# Mutating a minibinder against a BrnT family toxin

The target was a bacterial BrnT family toxin.

Target sequence: MKIDTLSGVVEFDWNEANITHITNHNVTPEEAEEIFSDKNNVLIEDIKHSQLERRLLIIGKTQKGRILYQIFTRRGNKIRVISSRDINRKEIKLYEKKTSRSYI

Starting binder sequence: SDAEDEMLLMEMFVLAVRYPLFLRRVRREHPGNPNNDEFERELARINRKTLRKQLKAMRKKARGEEVDLEKIYDEYVRALERFERRVRRALQ

In silico complex, binder last:
Amino acid sequence: MKIDTLSGVVEFDWNEANITHITNHNVTPEEAEEIFSDKNNVLIEDIKHSQLERRLLIIGKTQKGRILYQIFTRRGNKIRVISSRDINRKEIKLYEKKTSRSYI
Amino acid sequence: SDAEDEMLLMEMFVLAVRYPLFLRRVRREHPGNPNNDEFERELARINRKTLRKQLKAMRKKARGEEVDLEKIYDEYVRALERFERRVRRALQ
Repeated sequence: MKIDTLSGVVEFDWNEANITHITNHNVTPEEAEEIFSDKNNVLIEDIKHSQLERRLLIIGKTQKGRILYQIFTRRGNKIRVISSRDINRKEIKLYEKKTSRSYI
Repeated sequence: SDAEDEMLLMEMFVLAVRYPLFLRRVRREHPGNPNNDEFERELARINRKTLRKQLKAMRKKARGEEVDLEKIYDEYVRALERFERRVRRALQ
């Protein structure tokens, strides 16, 4: 999928490996992409796993209201979804806090 | 700090992904809307303006000059919010 952004055309980097990984959590590629359009999504750097490659946590809601806990990385103009699953009860506070970095 | 600047750049990247996805949904739900192409052109103008500011800031930073990425971020967010309101009003 290609979209026009600040850096040019951005693609979601889907292959068998990451599609299979998220499908094991009953997440589709479409749902994983949808949460980037959630106005209330929360973006947090995953410091523990960013040593070699910058990984970020995004928590966001799909069109149908499902809230995903998703790890991704940016490689140039590609977004690579690493993992995605439903948010759990302990993590809901992260989404509801509305961190300052989601808005000014 | 450099880490804060990198996070601001990533946040702007995520915003830049959000709004084309929003317009894709608009086109899917309102395929006959005569303004759909104009919406895409306006978003592209906002993004291109912000990219030029980012590139200028990064060149200044590479020369050791101070840059204000928070100002660029704030202006981008405000422009995107105005854009989204315009789109939603046009779809009434």

All structures here were computed, and every effect on binding is a prediction that has not been tested by experiment.

## Helix 1 and its neighboring helices

E11K/Y73R was predicted to be neutral, so the starting design remained the current lead. In helix 1, binder Glu11 had rested against target Arg101, whereas Lys11 met target Ile104. In helix 3, Arg73 kept the tyrosine's contact with Ile104 but lost target Tyr103. New salt bridges elsewhere brought no net gain.

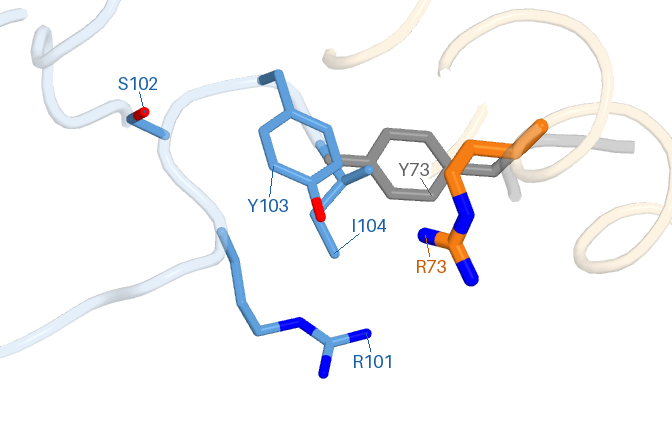
Y73R beside target Tyr103 and Ile104, with the old side chain gray, the new one orange and target residues blue. Only one of the repeated predictions is pictured each time, with dashes for its possible hydrogen bonds; a bond that most other predictions lack is treated as absent in the text.

Predicted affinity rose with M10A/A16Q, which became the current lead. Binder Met10 had lain against target Leu56 and Arg74, while the small Ala10 only grazed the surface. Gln16 reached target Ser7 and Val10 and hydrogen-bonded to the Ser7 backbone, which an alanine side chain cannot do. The binder also shifted, and either mutation could have been responsible for the gain.

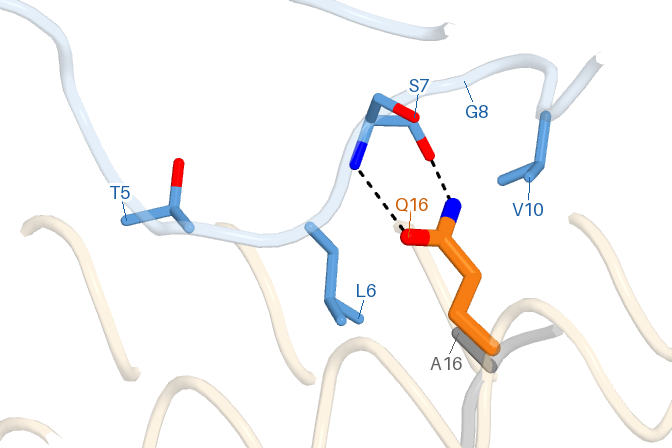
A16Q with target Thr5, Leu6, Ser7 and Val10.

E6D/Q16M was predicted to diminish binding and was dropped. The shorter Asp6 lost the salt bridge from binder Glu6 to target Arg54. Met16, lacking glutamine's amide, gave up the bond to target Ser7 and only brushed target Val10. Either loss may have mattered.

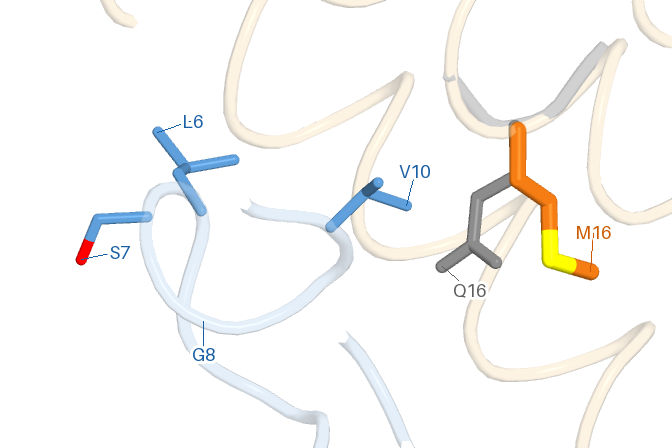
Q16M with target Leu6, Ser7, Gly8 and Val10.

F13L was predicted to be beneficial and was carried forward. Leu13 kept the phenylalanine's contacts with target Arg74 and Ile79 but let go of target Val10. The binder resettled, bringing its Ala10 against target Leu43 and Leu56 and its Val14 against target Phe36. The smaller side chain probably let helix 1 sit better on this hydrophobic surface, even though binder Gln16 lost its hydrogen bond to target Ser7.

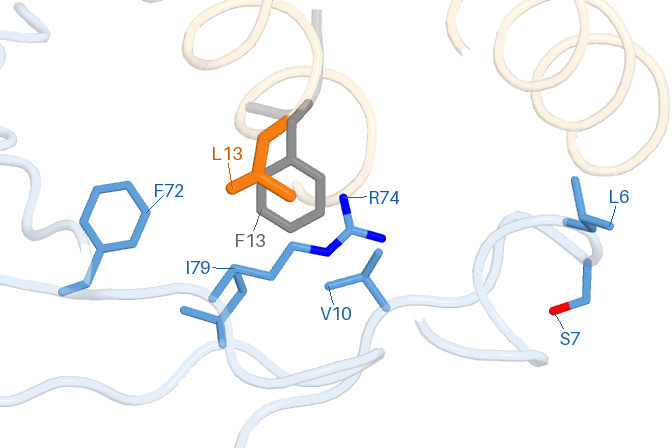
F13L among target Val10, Phe72, Arg74 and Ile79.

L55M left predicted affinity about the same and was not kept. In helix 2, binder Leu55 had touched target Met1 and Leu6, while Met55 found no stable partner. Those contacts near the target's N-terminus apparently contributed little.

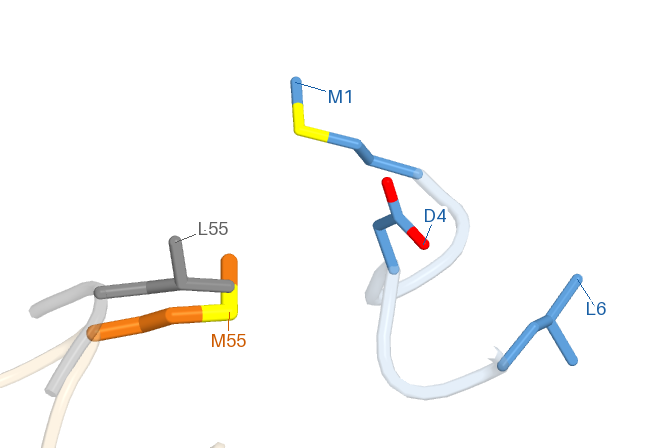
L55M with target Met1, Asp4 and Leu6.

## Helix 1 along the target's strands and Phe36

With L8N/L13F, predicted affinity fell sharply, and the current lead stood. Neither Leu8 nor Asn8 of the binder made a lasting target contact. Restored Phe13 regained target Val10, but the binder moved and its Ala10 came away from target Leu43. This fits a preference for leucine at position 13, though asparagine, a poor helix former, may have added to the cost.

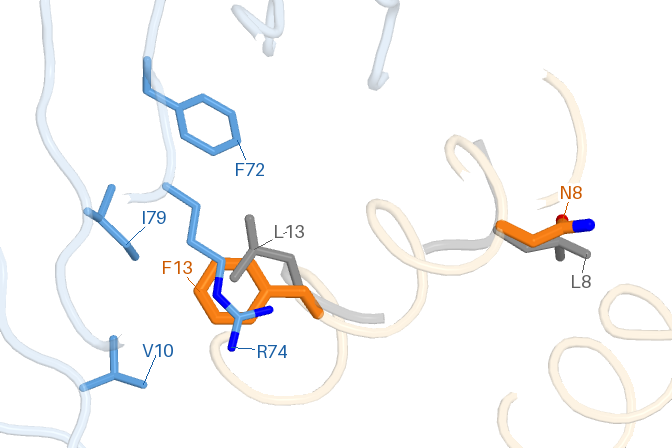
L8N/L13F with target Val10, Phe72, Arg74 and Ile79.

L13F/R18Q was predicted to be strongly deleterious and was discarded. Binder Arg18 had hydrogen-bonded to the backbone of target Phe36 and Asp38, where a helix runs into a loop. Gln18 merely leaned on target Ser37 and Lys39. Binder Ala10 and Val14 also lost packing, so the damage could not be assigned to one mutation.

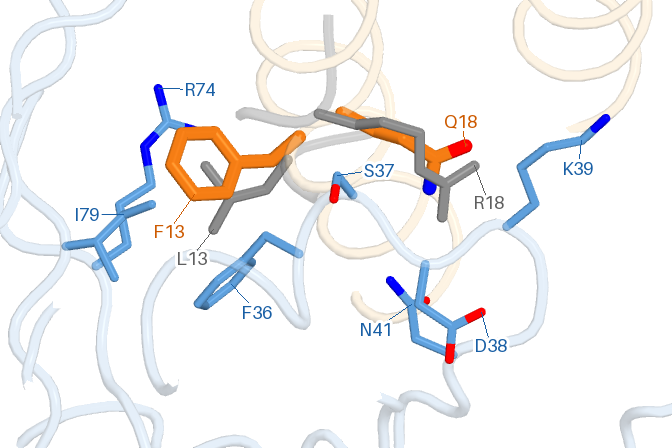
L13F/R18Q with target Phe36, Asp38, Lys39, Arg74 and Ile79.

The E6V/L21F mutant showed a large fall in predicted affinity and was set aside. Val6 still touched target Arg54 but had no charge to pair with it. Binder Leu21 had contacted target Phe12, whereas the bulkier Phe21 lay against the polar target residues Glu33 and Ser37. Binder Arg18 also lost its bond to target Phe36, another possible cost.

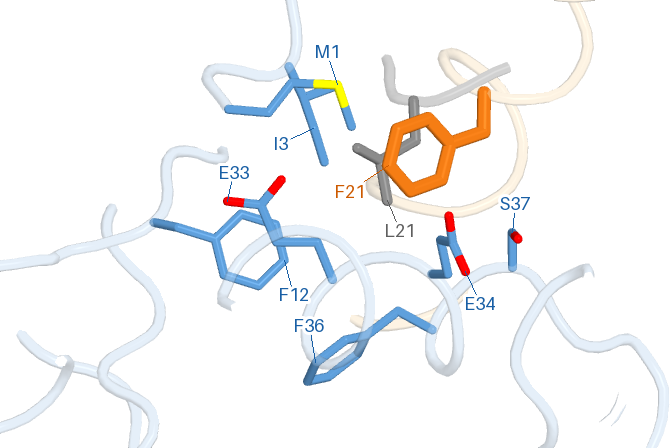
L21F with target Phe12, Glu33, Phe36 and Ser37.

R18M was predicted to diminish binding greatly, so Arg18 stayed. The mutant could not be placed reliably on the target, leaving its contacts unknown. Methionine is long and flexible, but it cannot donate hydrogen bonds to backbone carbonyls as arginine does. Since nothing else was mutated, the result suggests that the bonds to target Phe36 and Asp38 anchored the binder.

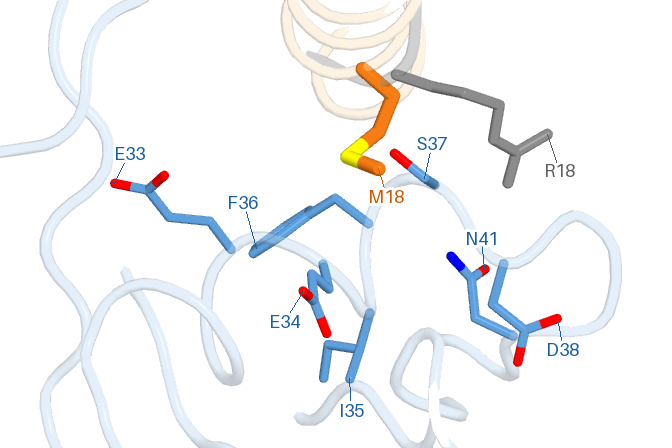
R18M overlaid on the current lead's pose, with target Phe36, Ser37 and Asp38.

## The charged edge at target Glu45 and Arg54

E6R/N47T was predicted to boost binding and became the current lead. Binder Glu6 had paired with target Arg54 while sitting close to the like charge of target Glu45. Arg6 reversed that arrangement, bridging to Glu45 and lying near Arg54, with which it also formed a backbone hydrogen bond. In helix 2, Thr47 gave up the asparagine's bond to the backbone of target Gly8, while elsewhere binder Arg25 gained a bond to target Gln63. The new pairing at position 6 is a plausible cause, but neither mutation was tested alone.

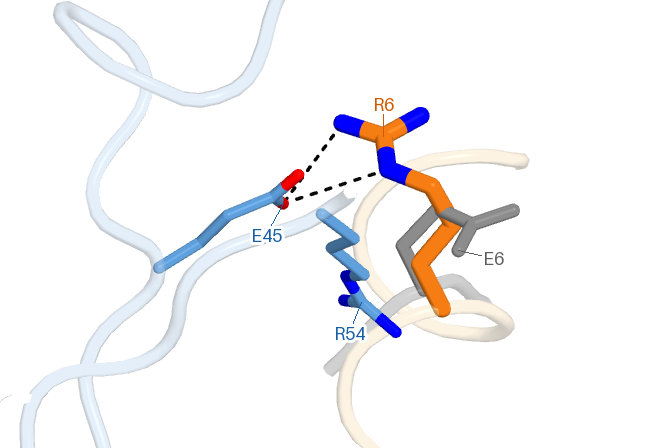
E6R with target Glu45 and Arg54.

For R6K/R18A, predicted affinity fell steeply, and neither mutation was retained. No trustworthy binding geometry emerged. Lys6 preserved the binder's positive charge there, whereas Ala18 removed the group that had bonded to target Phe36 and Asp38. Given the R18M result, R18A is the likelier cause.

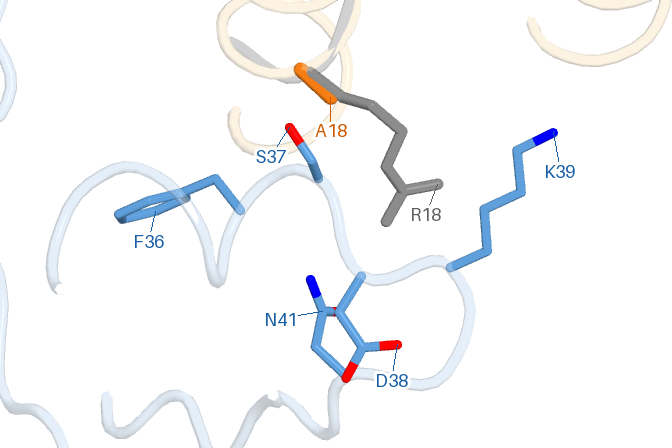
R18A superimposed on the current lead's pose, with target Phe36, Asp38 and Lys39.

## The hydrophobic patch around target Phe36 and its rim

V17E was predicted to be highly deleterious and was rejected. Binder Val17 had nestled among target Val10, Phe12, Phe36 and Ile79, and the mutant had no dependable placement. Burying a carboxylate among these nonpolar side chains would probably strip away its water without supplying a partner charge.

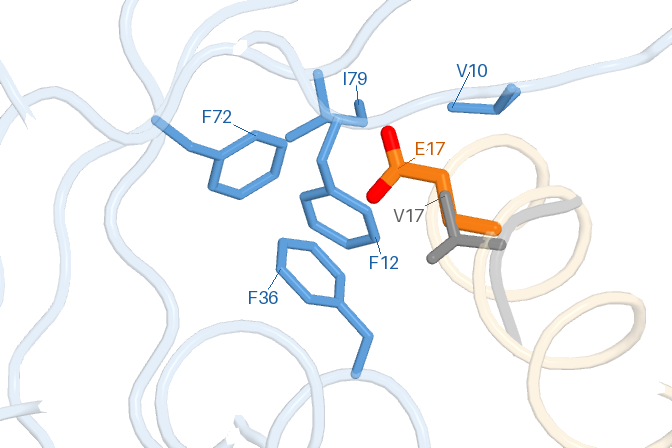
V17E overlaid on the current lead's pose, with target Val10, Phe12, Phe36 and Ile79.

V17I was predicted to be neutral, leaving valine in place. Ile17 held on to target Phe12, Phe36 and Ile79 but not target Val10. The patch seemed to tolerate a slightly larger hydrophobic residue without rewarding it.

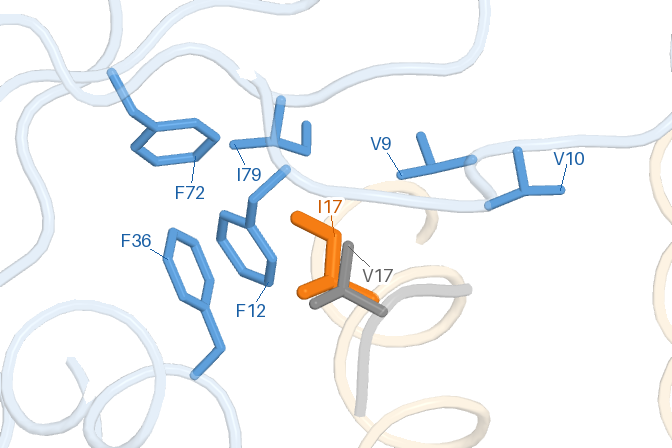
V17I among target Val10, Phe12, Phe36 and Ile79.

L21S lowered predicted affinity substantially and was not adopted. In the current lead, Leu21 only skimmed target Glu33, Phe36 and Ser37, so its direct contacts hardly explain so large an effect. With Ser21 the binder shifted, losing the salt bridge from its Arg24 to target Glu33 and the backbone bond between its Arg6 and target Arg54. Leucine may have helped to keep the helix in position.

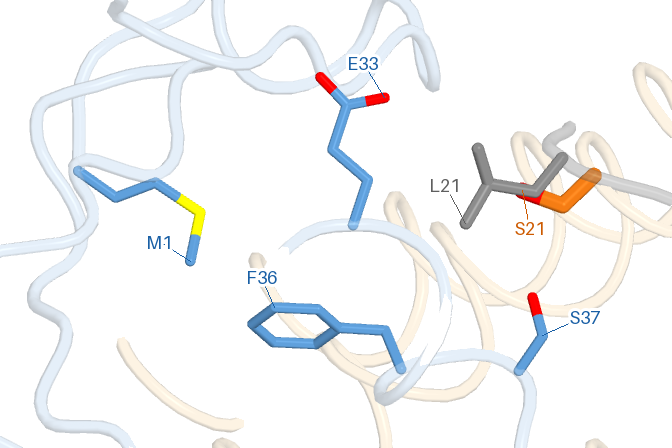
L21S with target Glu33, Phe36 and Ser37.

M7Q/R18Q was predicted to diminish binding markedly, and the current lead was unchanged. Binder Met7 had stretched along target Leu43, Ile44 and Glu45, and Gln7 traded that packing for a hydrogen bond to the Leu43 backbone. Gln18 bonded to the backbone of target Phe36 but missed target Asp38. The amides apparently made poor substitutes, though their separate costs are unknown.

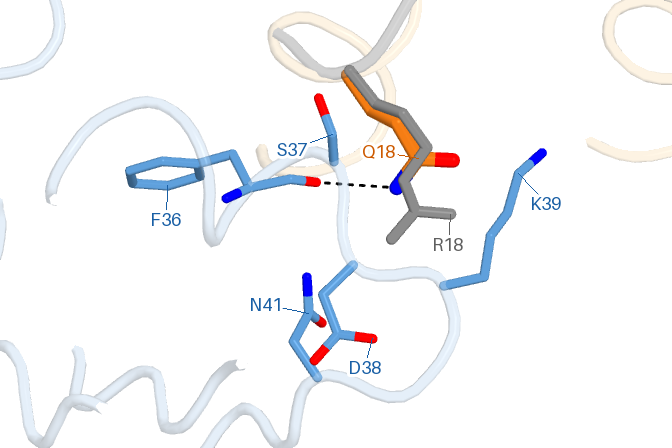
R18Q with target Phe36, Ser37, Asp38 and Lys39.

A10E/R18F brought a large drop in predicted affinity and was discarded. The modeled complex was too uncertain to read contacts from. Glu10 put a charge where binder Ala10 had faced target Leu43 and Leu56, and Phe18 could not reproduce arginine's hydrogen bonds. Both changes may have hurt.

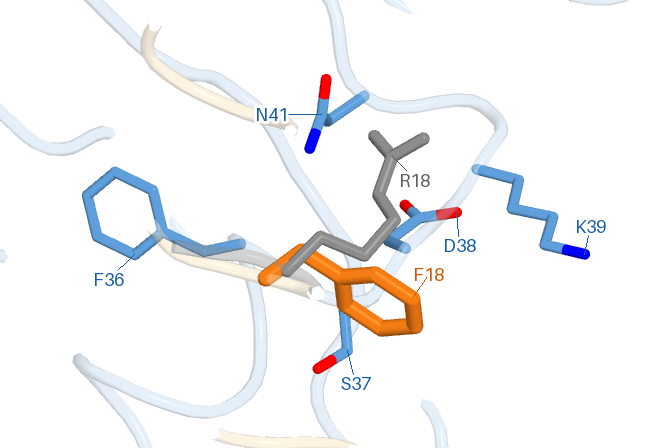
R18F laid onto the current lead's pose, with target Phe36, Ser37 and Asp38.

## The interface as a whole

The best design carried E6R/M10A/F13L/A16Q/N47T and was predicted to bind far better than the starting design, with a confidently modeled interface.

Final binder sequence: SDAEDRMLLAEMLVLQVRYPLFLRRVRREHPGNPNNDEFERELARITRKTLRKQLKAMRKKARGEEVDLEKIYDEYVRALERFERRVRRALQ

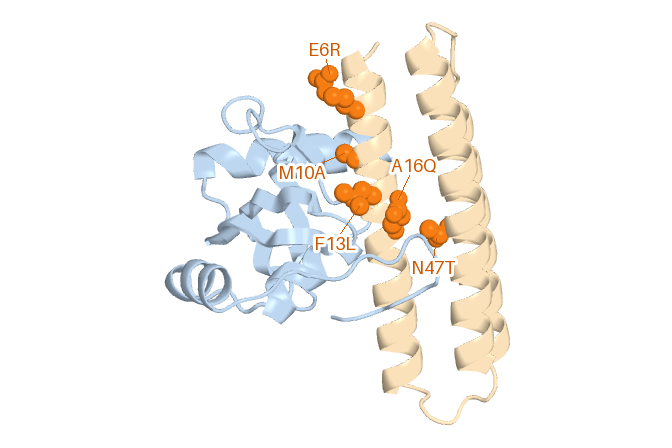
The final complex, with the target pale blue, the binder pale orange and side chains that differ from the start as orange spheres.

The predictions favored a binder whose first helix laid modestly sized hydrophobic residues against the target. Binder Met7, Ala10 and Val14 covered the area around target Leu43, and Leu13 did better than phenylalanine beside target Arg74 and Ile79. Binder position 17 accepted valine or isoleucine against target Phe12 and Phe36.

Polar contacts flanked this core. The best supported was binder Arg18 bonding to the backbone of target Phe36 and Asp38, since every mutant that replaced it fared far worse. Binder Arg6 opposite target Glu45 was favored too, although it, Ala10, Gln16 and Thr47 each arrived in a double mutant.

The predictions argued against replacing Arg18, putting an acidic residue at position 17 or shrinking Leu21 to serine. Less directly, they also disfavored a polar residue at position 7, a charge at position 10 and an aromatic ring at position 21.